# Designing a minibinder for an Aureispira cytochrome c domain

The target is a cytochrome c domain-containing protein from Aureispira.

Target sequence: MNQTIRWVLLPAFLCLISCTSETTVADTPQPTAKVTSSIESKEGKKLFLQHCASCHNMNMVDDMTGPALYKVTERWSNKEDLIHFIQNPQELINNNHERAVKIAALWPSEMTAFPQLDSVAIEAILAFVDEKGAKNK

Starting binder: MSFRERVEKRLREEGGYTNILFYLEDEEDPDKPVYYVMAEKDGKKYLFLAYPDGDDFNIVFIGLANESMIKKIEAAQ

The predicted pose of the binder on its target:
Amino acid sequence: MNQTIRWVLLPAFLCLISCTSETTVADTPQPTAKVTSSIESKEGKKLFLQHCASCHNMNMVDDMTGPALYKVTERWSNKEDLIHFIQNPQELINNNHERAVKIAALWPSEMTAFPQLDSVAIEAILAFVDEKGAKNK
Amino acid sequence: MSFRERVEKRLREEGGYTNILFYLEDEEDPDKPVYYVMAEKDGKKYLFLAYPDGDDFNIVFIGLANESMIKKIEAAQ
């Protein structure tokens, strides 16, 4: 009985104020850059361990089978080429990409191709690389 | 049996490794530590990565430990 006169019967309020979903845009509109980076970095750690850690030192500052990865994005003229190199290093090398050829000349072990990793996955890995390397520099 | 004891047991009993040394590489999440593990076999020092994975664990073979990693791991003992 009393529940019939509750909030539902005030839908004449038309969800005006209760339509907080729009105002939540201000409170929780989208993750802040820091929060998004933290979530991305955690997914990146998982992917790094699965795909990268056998050849690249997880501390990001020491060489191993492959080079230290701290600031790797800064060593490329654009990130899209780095992403493509991770997905298919041999294609860039065969096409005489300047950075790819330089890496192949310096490192006797060829990097494995990862065509299954899309750009979102690779950006997550690079976020982890940046975070981990910054702690160990 | 602890995570480290399980890793050591696997390397000794299944791999035939000896002189097993752990180096904590990542503890940002204390429930999911990542270790480098150096172990000896046939007079050579080999490097692994070891980390928990749910109720299980992973051991990843890297190869012969280079001198930089040998020095770092031994110094940390």

All structures and outcomes here are computed predictions, and none has been checked by experiment.

## The binder's sheet and the target's lysines

Step 1. Binder Asp26 forms salt bridges with target Lys45 and Lys132, while Val34 rests against target Leu49 and Met58. What do p.Asp26Arg and p.Val34Phe do to the starting design, our first parent?

Prediction: The variant underperforms badly in silico, with no reliable placement on the target. Arginine probably repels the lysines, and phenylalanine may crowd the hydrophobic patch.

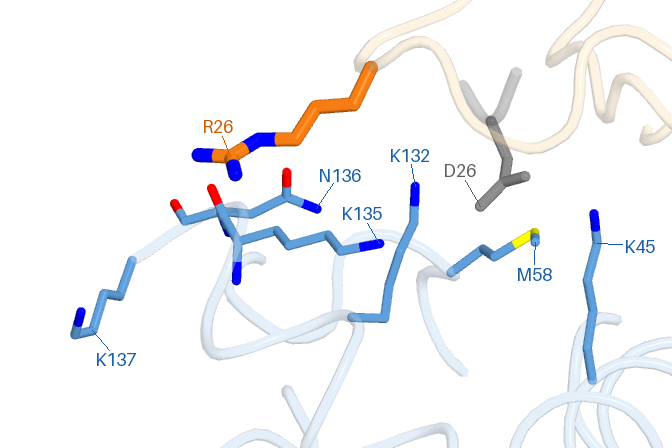
Binder p.Asp26Arg overlaid on the parent's pose near target Lys45, Met58 and Lys132, with the old side chain gray, the new one orange and target residues blue. Only one of the repeated predictions is pictured each time, with dashes for its possible hydrogen bonds; the description keeps to bonds found in a majority of the models.

Step 2. Binder Glu25 lies against target Met58 and Asn59 and holds Lys132 through a salt bridge and a backbone hydrogen bond. Glu28 pairs with target Lys135 but sits near Glu131. How do p.Glu25Arg and p.Glu28Asp fare?

Prediction: They underperform by a wide margin in silico, leaving the binding mode uncertain. Reversing the charge beside Lys132 is a plausible cause, though the shorter acid may contribute.

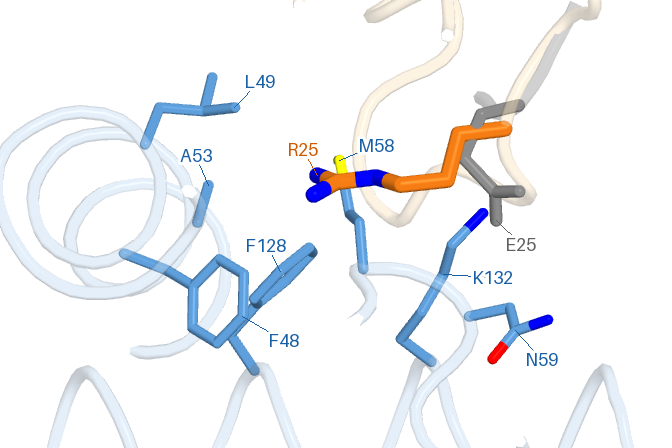
Binder p.Glu25Arg overlaid on the parent's pose near target Met58, Asn59 and Lys132.

Step 3. Binder Tyr36 leans on target Met58 and hydrogen-bonds to its backbone and to Asn57. What follows from p.Tyr36Val with p.Val34Pro, at the valine touching target Leu49 and Met58?

Prediction: In silico the pair severely underperforms, and no dependable complex emerges. Valine cannot make tyrosine's side-chain hydrogen bonds, and proline may disrupt the strand.

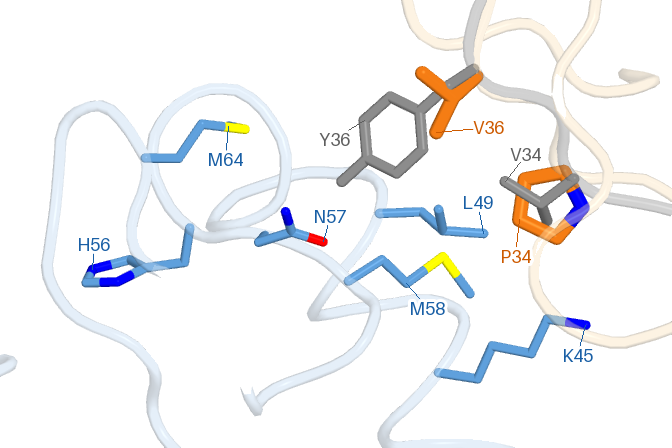
Binder p.Tyr36Val and p.Val34Pro overlaid on the parent's pose near target Leu49, Asn57 and Met58.

Step 4. Now p.Val34Leu and p.Tyr36Phe alter the same neighbors of target Met58, and p.Lys72Gly replaces a helix residue paired with target Asp62. What is the result?

Prediction: This design greatly underperforms in silico and has no trustworthy pose. The missing hydroxyl, a bulkier residue 34 or a helix loosened by glycine could each be responsible.

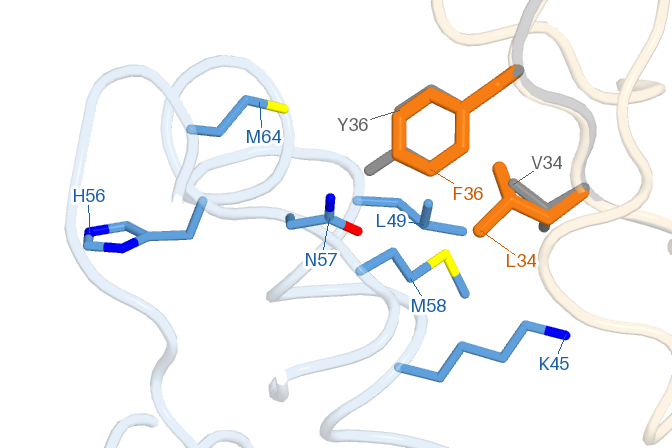
Binder p.Tyr36Phe and p.Val34Leu overlaid on the parent's pose near target Leu49, Asn57 and Met58.

## The loop and the margins of the contact

Step 5. Binder Glu28 bridges to target Lys135, and Ile62 touches target Met64. What about p.Glu28Phe with p.Ile62Val?

Prediction: The mutant underperforms heavily in silico, its position unresolved. Phenylalanine cannot form the salt bridge, and valine may fall short of Met64.

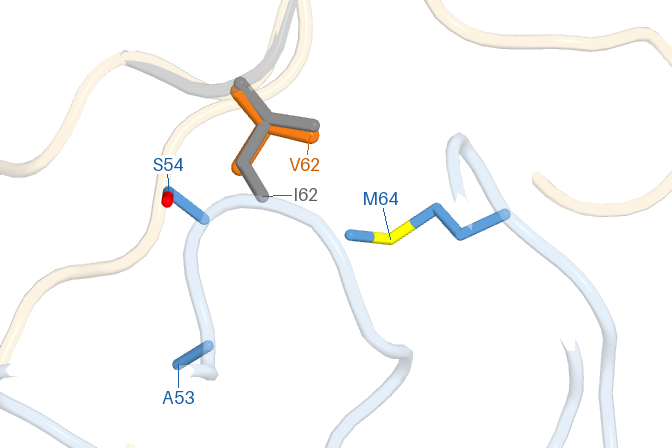
Binder p.Ile62Val overlaid on the parent's pose near target Ala53, Ser54 and Met64.

Step 6. Binder Glu8, in the first helix, makes no lasting contact, and loop residue Lys32 only grazes target Lys45. Where do p.Glu8Ala and p.Lys32Glu lead?

Prediction: The variant outperforms the parent in silico and replaces it. Glu32 makes a backbone hydrogen bond to Lys45, while Glu28 settles against target Lys135 and away from Glu131. Removing a positive charge beside Lys45 plausibly helps, although Ala8, still out of contact, could act through helix stability.

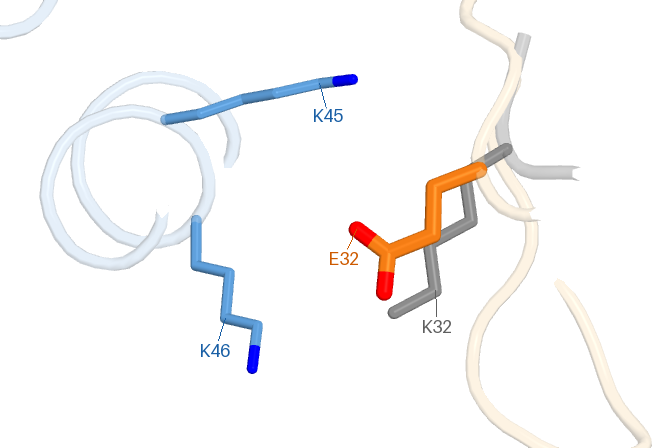
Binder p.Lys32Glu near target Lys45 and Lys46.

Step 7. Binder Asp26 still bridges target Lys45 and Lys132, and Val34 still meets Leu49 and Met58. How do the similarly sized substitutions p.Asp26Asn and p.Val34Thr compare?

Prediction: They underperform in silico. Thr34 hydrogen-bonds to Lys45 but gives up the hydrophobic contacts, and Asn26 merely brushes the lysines. The bond from Tyr36 to target Asn57 also goes. Shape alone seems insufficient for this pair.

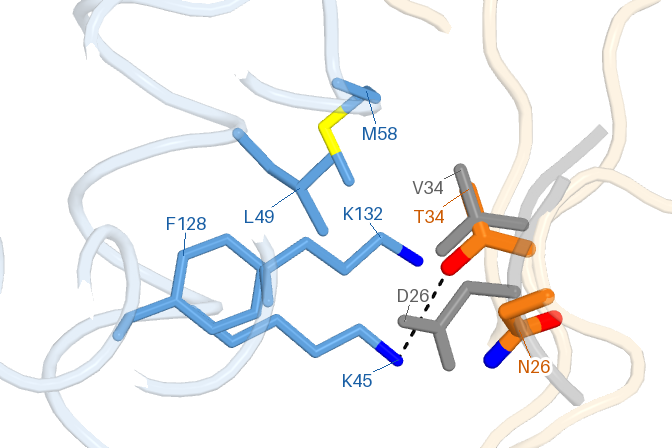
Binder p.Asp26Asn and p.Val34Thr near target Lys45, Leu49, Met58 and Lys132.

Step 8. Consider p.Glu25Ser, at the partner of target Met58, Asn59 and Lys132, with p.Glu32His, at the partner of Lys45. What happens?

Prediction: The design falls far short, underperforming in silico. His32 keeps the backbone bond, but Ser25 scarcely reaches Lys132, and binder Asp26 and Tyr36 lose their packing against Met58. Lost length and charge at position 25 are the likelier explanation.

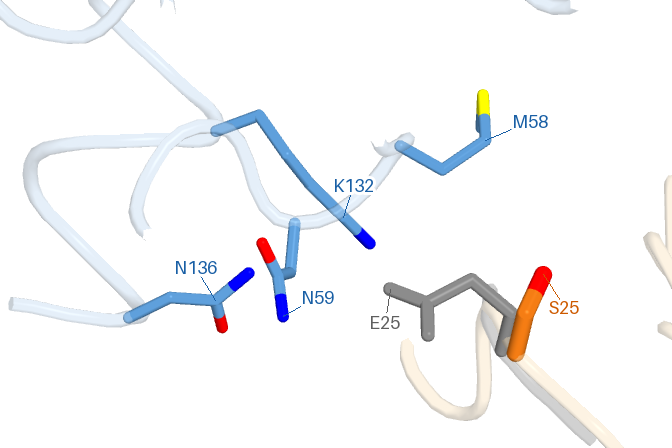
Binder p.Glu25Ser near target Met58, Asn59 and Lys132.

Step 9. Binder Glu25 pairs with target Lys132, and Ile62 contacts target Ser54 and Met64. What do the aromatic rings of p.Glu25Tyr and p.Ile62Tyr bring?

Prediction: This variant underperforms in silico, in a shifted pose. Both tyrosines hydrogen-bond to the backbone of target Met58, and Tyr25 touches Phe128 and Lys132. These contacts apparently do not repay the lost salt bridge and the separation of binder Val34 from Met58.

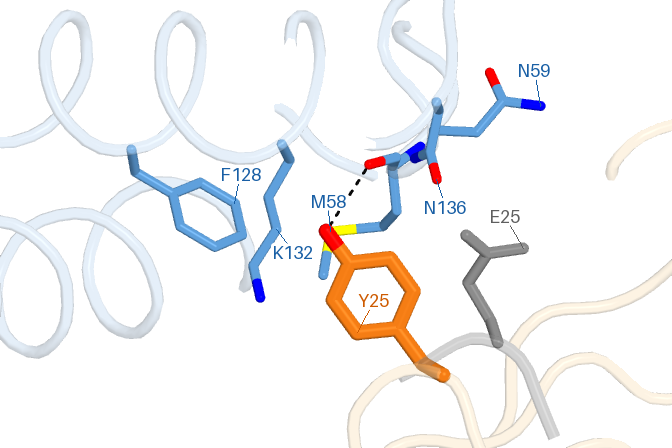
Binder p.Glu25Tyr near target Met58, Phe128 and Lys132.

Step 10. Binder Glu28 lies along target Lys135 in a salt bridge, while Phe61 just skims target Ser54. How does p.Glu28Asp with p.Phe61Met turn out?

Prediction: It underperforms sharply in silico. The pose moves, Met61 has no stable contact, and Tyr36 lifts off target Met58. Asp28 keeps the bridge but loses the packing and approaches target Glu131, suggesting that length matters as well as charge.

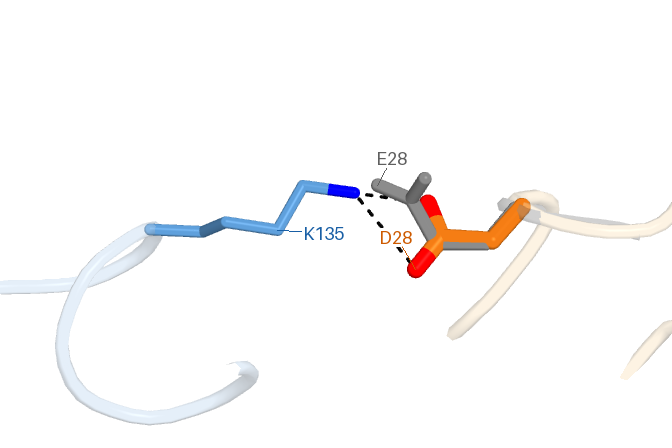
Binder p.Glu28Asp near target Lys135, with the parent overlaid on the new pose.

## The strands facing target Leu49 and Met58

Step 11. Binder Tyr51 rests on target Leu49, and Glu25 holds target Lys132. What comes of p.Glu25Gln and p.Tyr51Phe?

Prediction: The pair underperforms by a long way in silico. In the altered pose Phe51 retains Leu49 and adds target Gln50, but Gln25 keeps only Met58, from which Tyr36 detaches. A neutral amide seems a poor substitute for the acid.

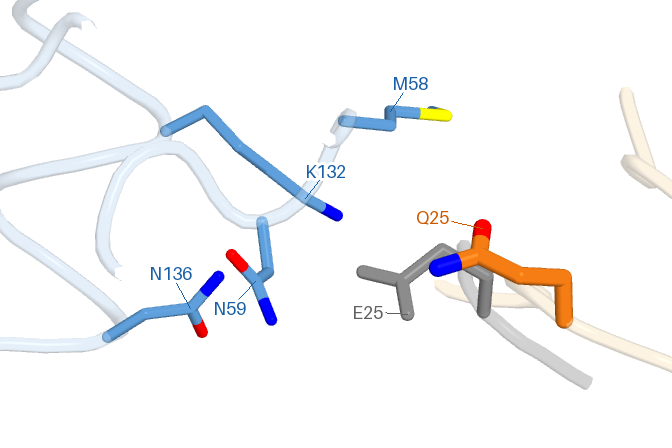
Binder p.Glu25Gln near target Met58, Asn59 and Lys132.

Step 12. The binder's Leu49 lightly touches the target's Leu49, Ala53 and Met58, and binder Val60 sits against target Ser54. What do you expect from p.Leu49Phe and p.Val60Asp?

Prediction: In silico they underperform drastically, with no credible docking. The ring may not fit, or partly burying an aspartate may be costly.

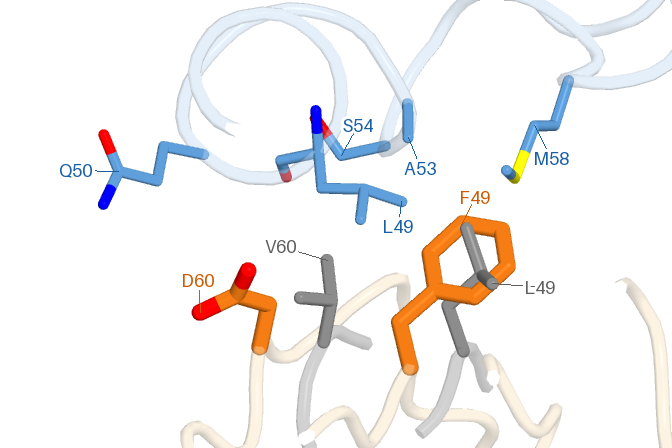
Binder p.Leu49Phe and p.Val60Asp near target Leu49, Ala53, Ser54 and Met58.

Step 13. Here p.Glu25Arg and p.Glu28Met replace the partners of target Lys132 and Lys135, and p.Leu49Val shortens a residue loosely touching target Ala53. Which way does it go?

Prediction: The design greatly underperforms in silico and cannot be placed with confidence. Losing both acids opposite the lysines is a reasonable suspect.

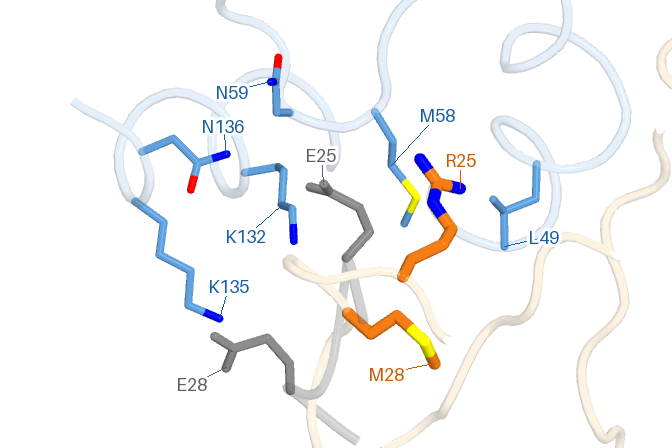
Binder p.Glu25Arg and p.Glu28Met near target Met58, Lys132 and Lys135.

## The second helix and the surrounding sheet

Step 14. Neither binder Glu40, on a strand, nor Ser68, in the second helix, consistently touches the target. What is the effect of p.Glu40Leu and p.Ser68Lys?

Prediction: Together they outperform in silico, giving a new parent. Lys68 reaches target Asp62, lying against it in a salt bridge. That pairing may help, but Leu40, though out of contact, could contribute too.

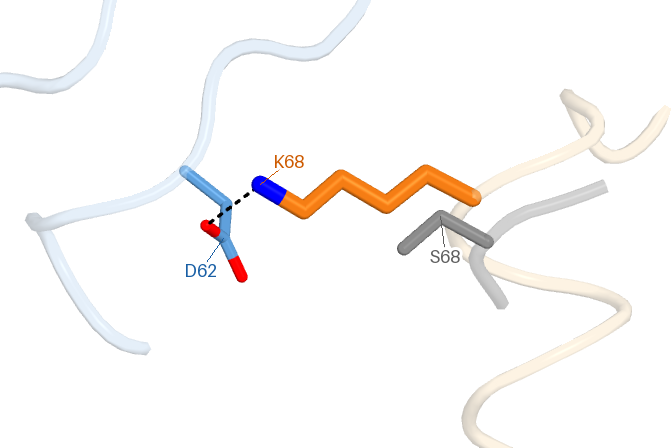
Binder p.Ser68Lys near target Asp62.

Step 15. Binder Glu27 and Lys44 have no regular target partner, and Phe61 only grazes target Ser54. How do p.Glu27Asp, p.Lys44Leu and p.Phe61Tyr perform?

Prediction: This variant outperforms in silico and becomes the parent. Tyr61 still only grazes Ser54 and the other two remain clear of the target, so the contacts do not explain the gain.

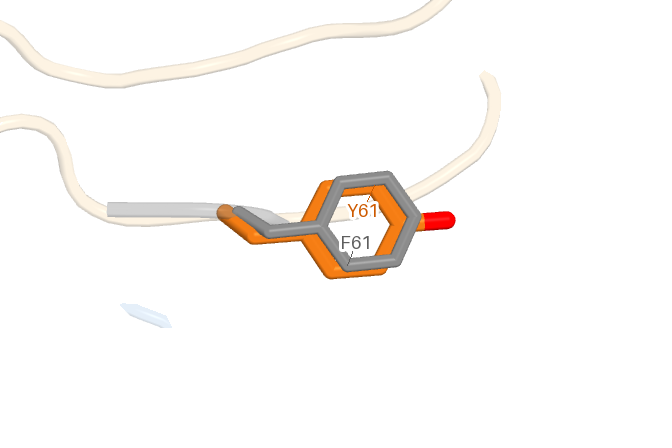
Binder p.Phe61Tyr, with no target residue near enough to draw.

Step 16. Binder Glu25 engages target Lys132, and Tyr36 hydrogen-bonds to target Asn57 and Met58. What if p.Glu25Tyr accompanies p.Tyr36Leu?

Prediction: The combination underperforms steeply in silico. The binder shifts, Tyr25 hydrogen-bonds to target Asn57 and Asn59, and Leu36 loses steady contact. A tyrosine at 25 apparently cannot replace both original anchors.

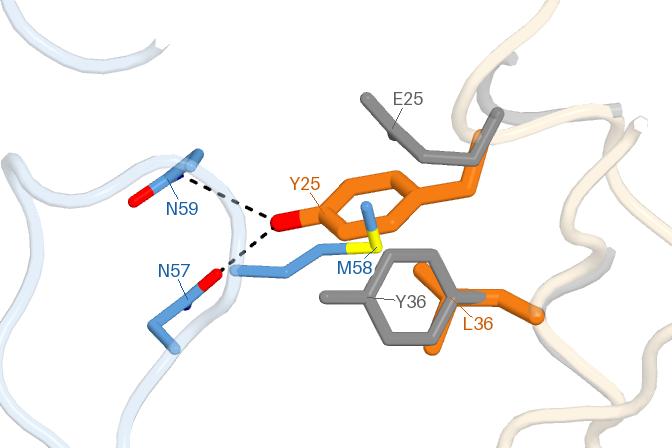
Binder p.Glu25Tyr and p.Tyr36Leu near target Asn57, Met58 and Asn59, with the parent overlaid on the new pose.

Step 17. Binder Asp26 and Glu28 pair with target lysines, and binder Leu49 now nestles against target Leu49 and Ala53. What follows p.Asp26Ser, p.Glu28Asn and p.Leu49Phe?

Prediction: No convincing complex forms, and the design underperforms severely in silico. Neutralizing both acids removes their attraction to the lysines, and the ring may again be too bulky.

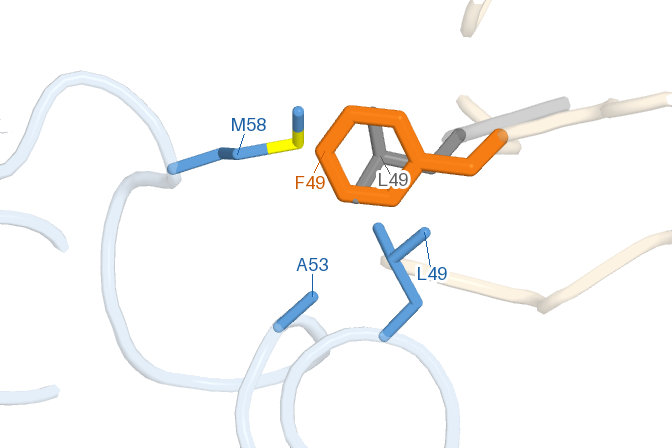
Binder p.Leu49Phe near target Leu49, Ala53 and Met58.

Step 18. Binder Leu47 brushes target Met64, and Lys72 now only skirts target Asn59 and Asp62. How do p.Leu47Asp and p.Lys72Gln fare?

Prediction: They underperform in silico. Neither new residue keeps a steady contact, and the shifted pose pulls Glu25 off target Met58 and Asn59. These peripheral residues may help orient the binder.

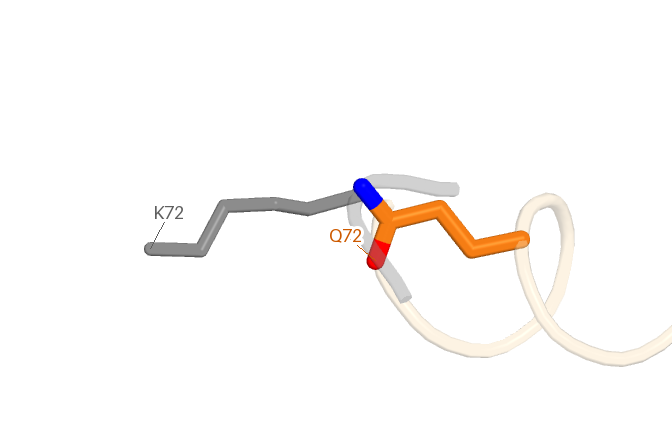
Binder p.Lys72Gln, with the parent overlaid on the new pose and no target residue near enough to draw.

Step 19. Binder Asp27 is out of contact, Tyr61 skims target Ser54, and Lys68 pairs with target Asp62. What do p.Asp27Pro, p.Tyr61Phe and p.Lys68Glu do?

Prediction: The variant roughly matches the parent in silico, and the parent stays. Glu68 leaves Asp62, while in a shifted pose binder Asp26 trades target Lys45 for Lys135 and Asp29 picks up Lys45. These pairings may compensate, so the bridge from Lys68 appears dispensable.

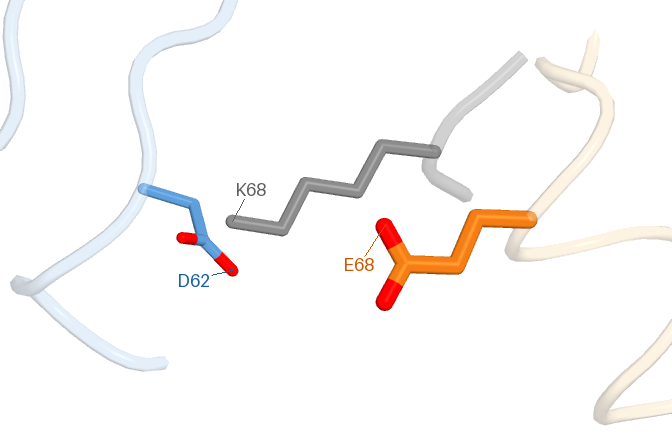
Binder p.Lys68Glu near target Asp62.

## The interface as a whole

The best design comes from step 15 and carries p.Glu8Ala, p.Glu27Asp, p.Lys32Glu, p.Glu40Leu, p.Lys44Leu, p.Phe61Tyr and p.Ser68Lys. It far outperforms the starting binder in silico, with a confidently predicted interface.

Final binder: MSFRERVAKRLREEGGYTNILFYLEDDEDPDEPVYYVMALKDGLKYLFLAYPDGDDFNIVYIGLANEKMIKKIEAAQ

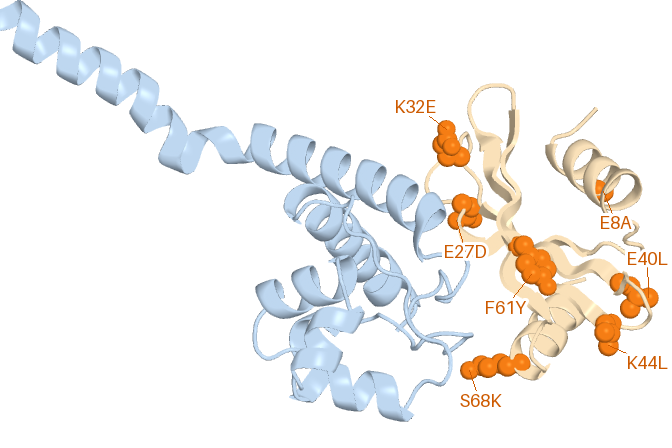
The final complex, with the target pale blue, the binder pale orange and side chains that differ from the start as orange spheres.

What does this target want? Since every step combines mutations, each position's role is an inference. The predictions favor acids facing the target's lysines: Glu25 for Lys132, Asp26 for Lys45 and Lys132, and the full length of glutamate at 28 for Lys135. Nearby, they prefer the design with Glu32 to the one with Lys32.

Across the sheet, they favor compact, hydrophobic Val34 against target Leu49 and Met58, and Tyr36, whose ring meets Met58 and whose hydroxyl can hydrogen-bond to the target's loop. Binder Leu49, Tyr51, Val60 and Ile62 supply largely nonpolar contacts with target Leu49, Ala53, Ser54 and Met64. Lys68 suits target Asp62 but seems optional.

The predictions disfavor designs that neutralize or reverse the acids at 25, 26 and 28, replace Val34 or Tyr36, enlarge binder Leu49, or put aspartate at 47 or 60. The modelled gains all come from mutations at or beyond the rim that leave this central set intact.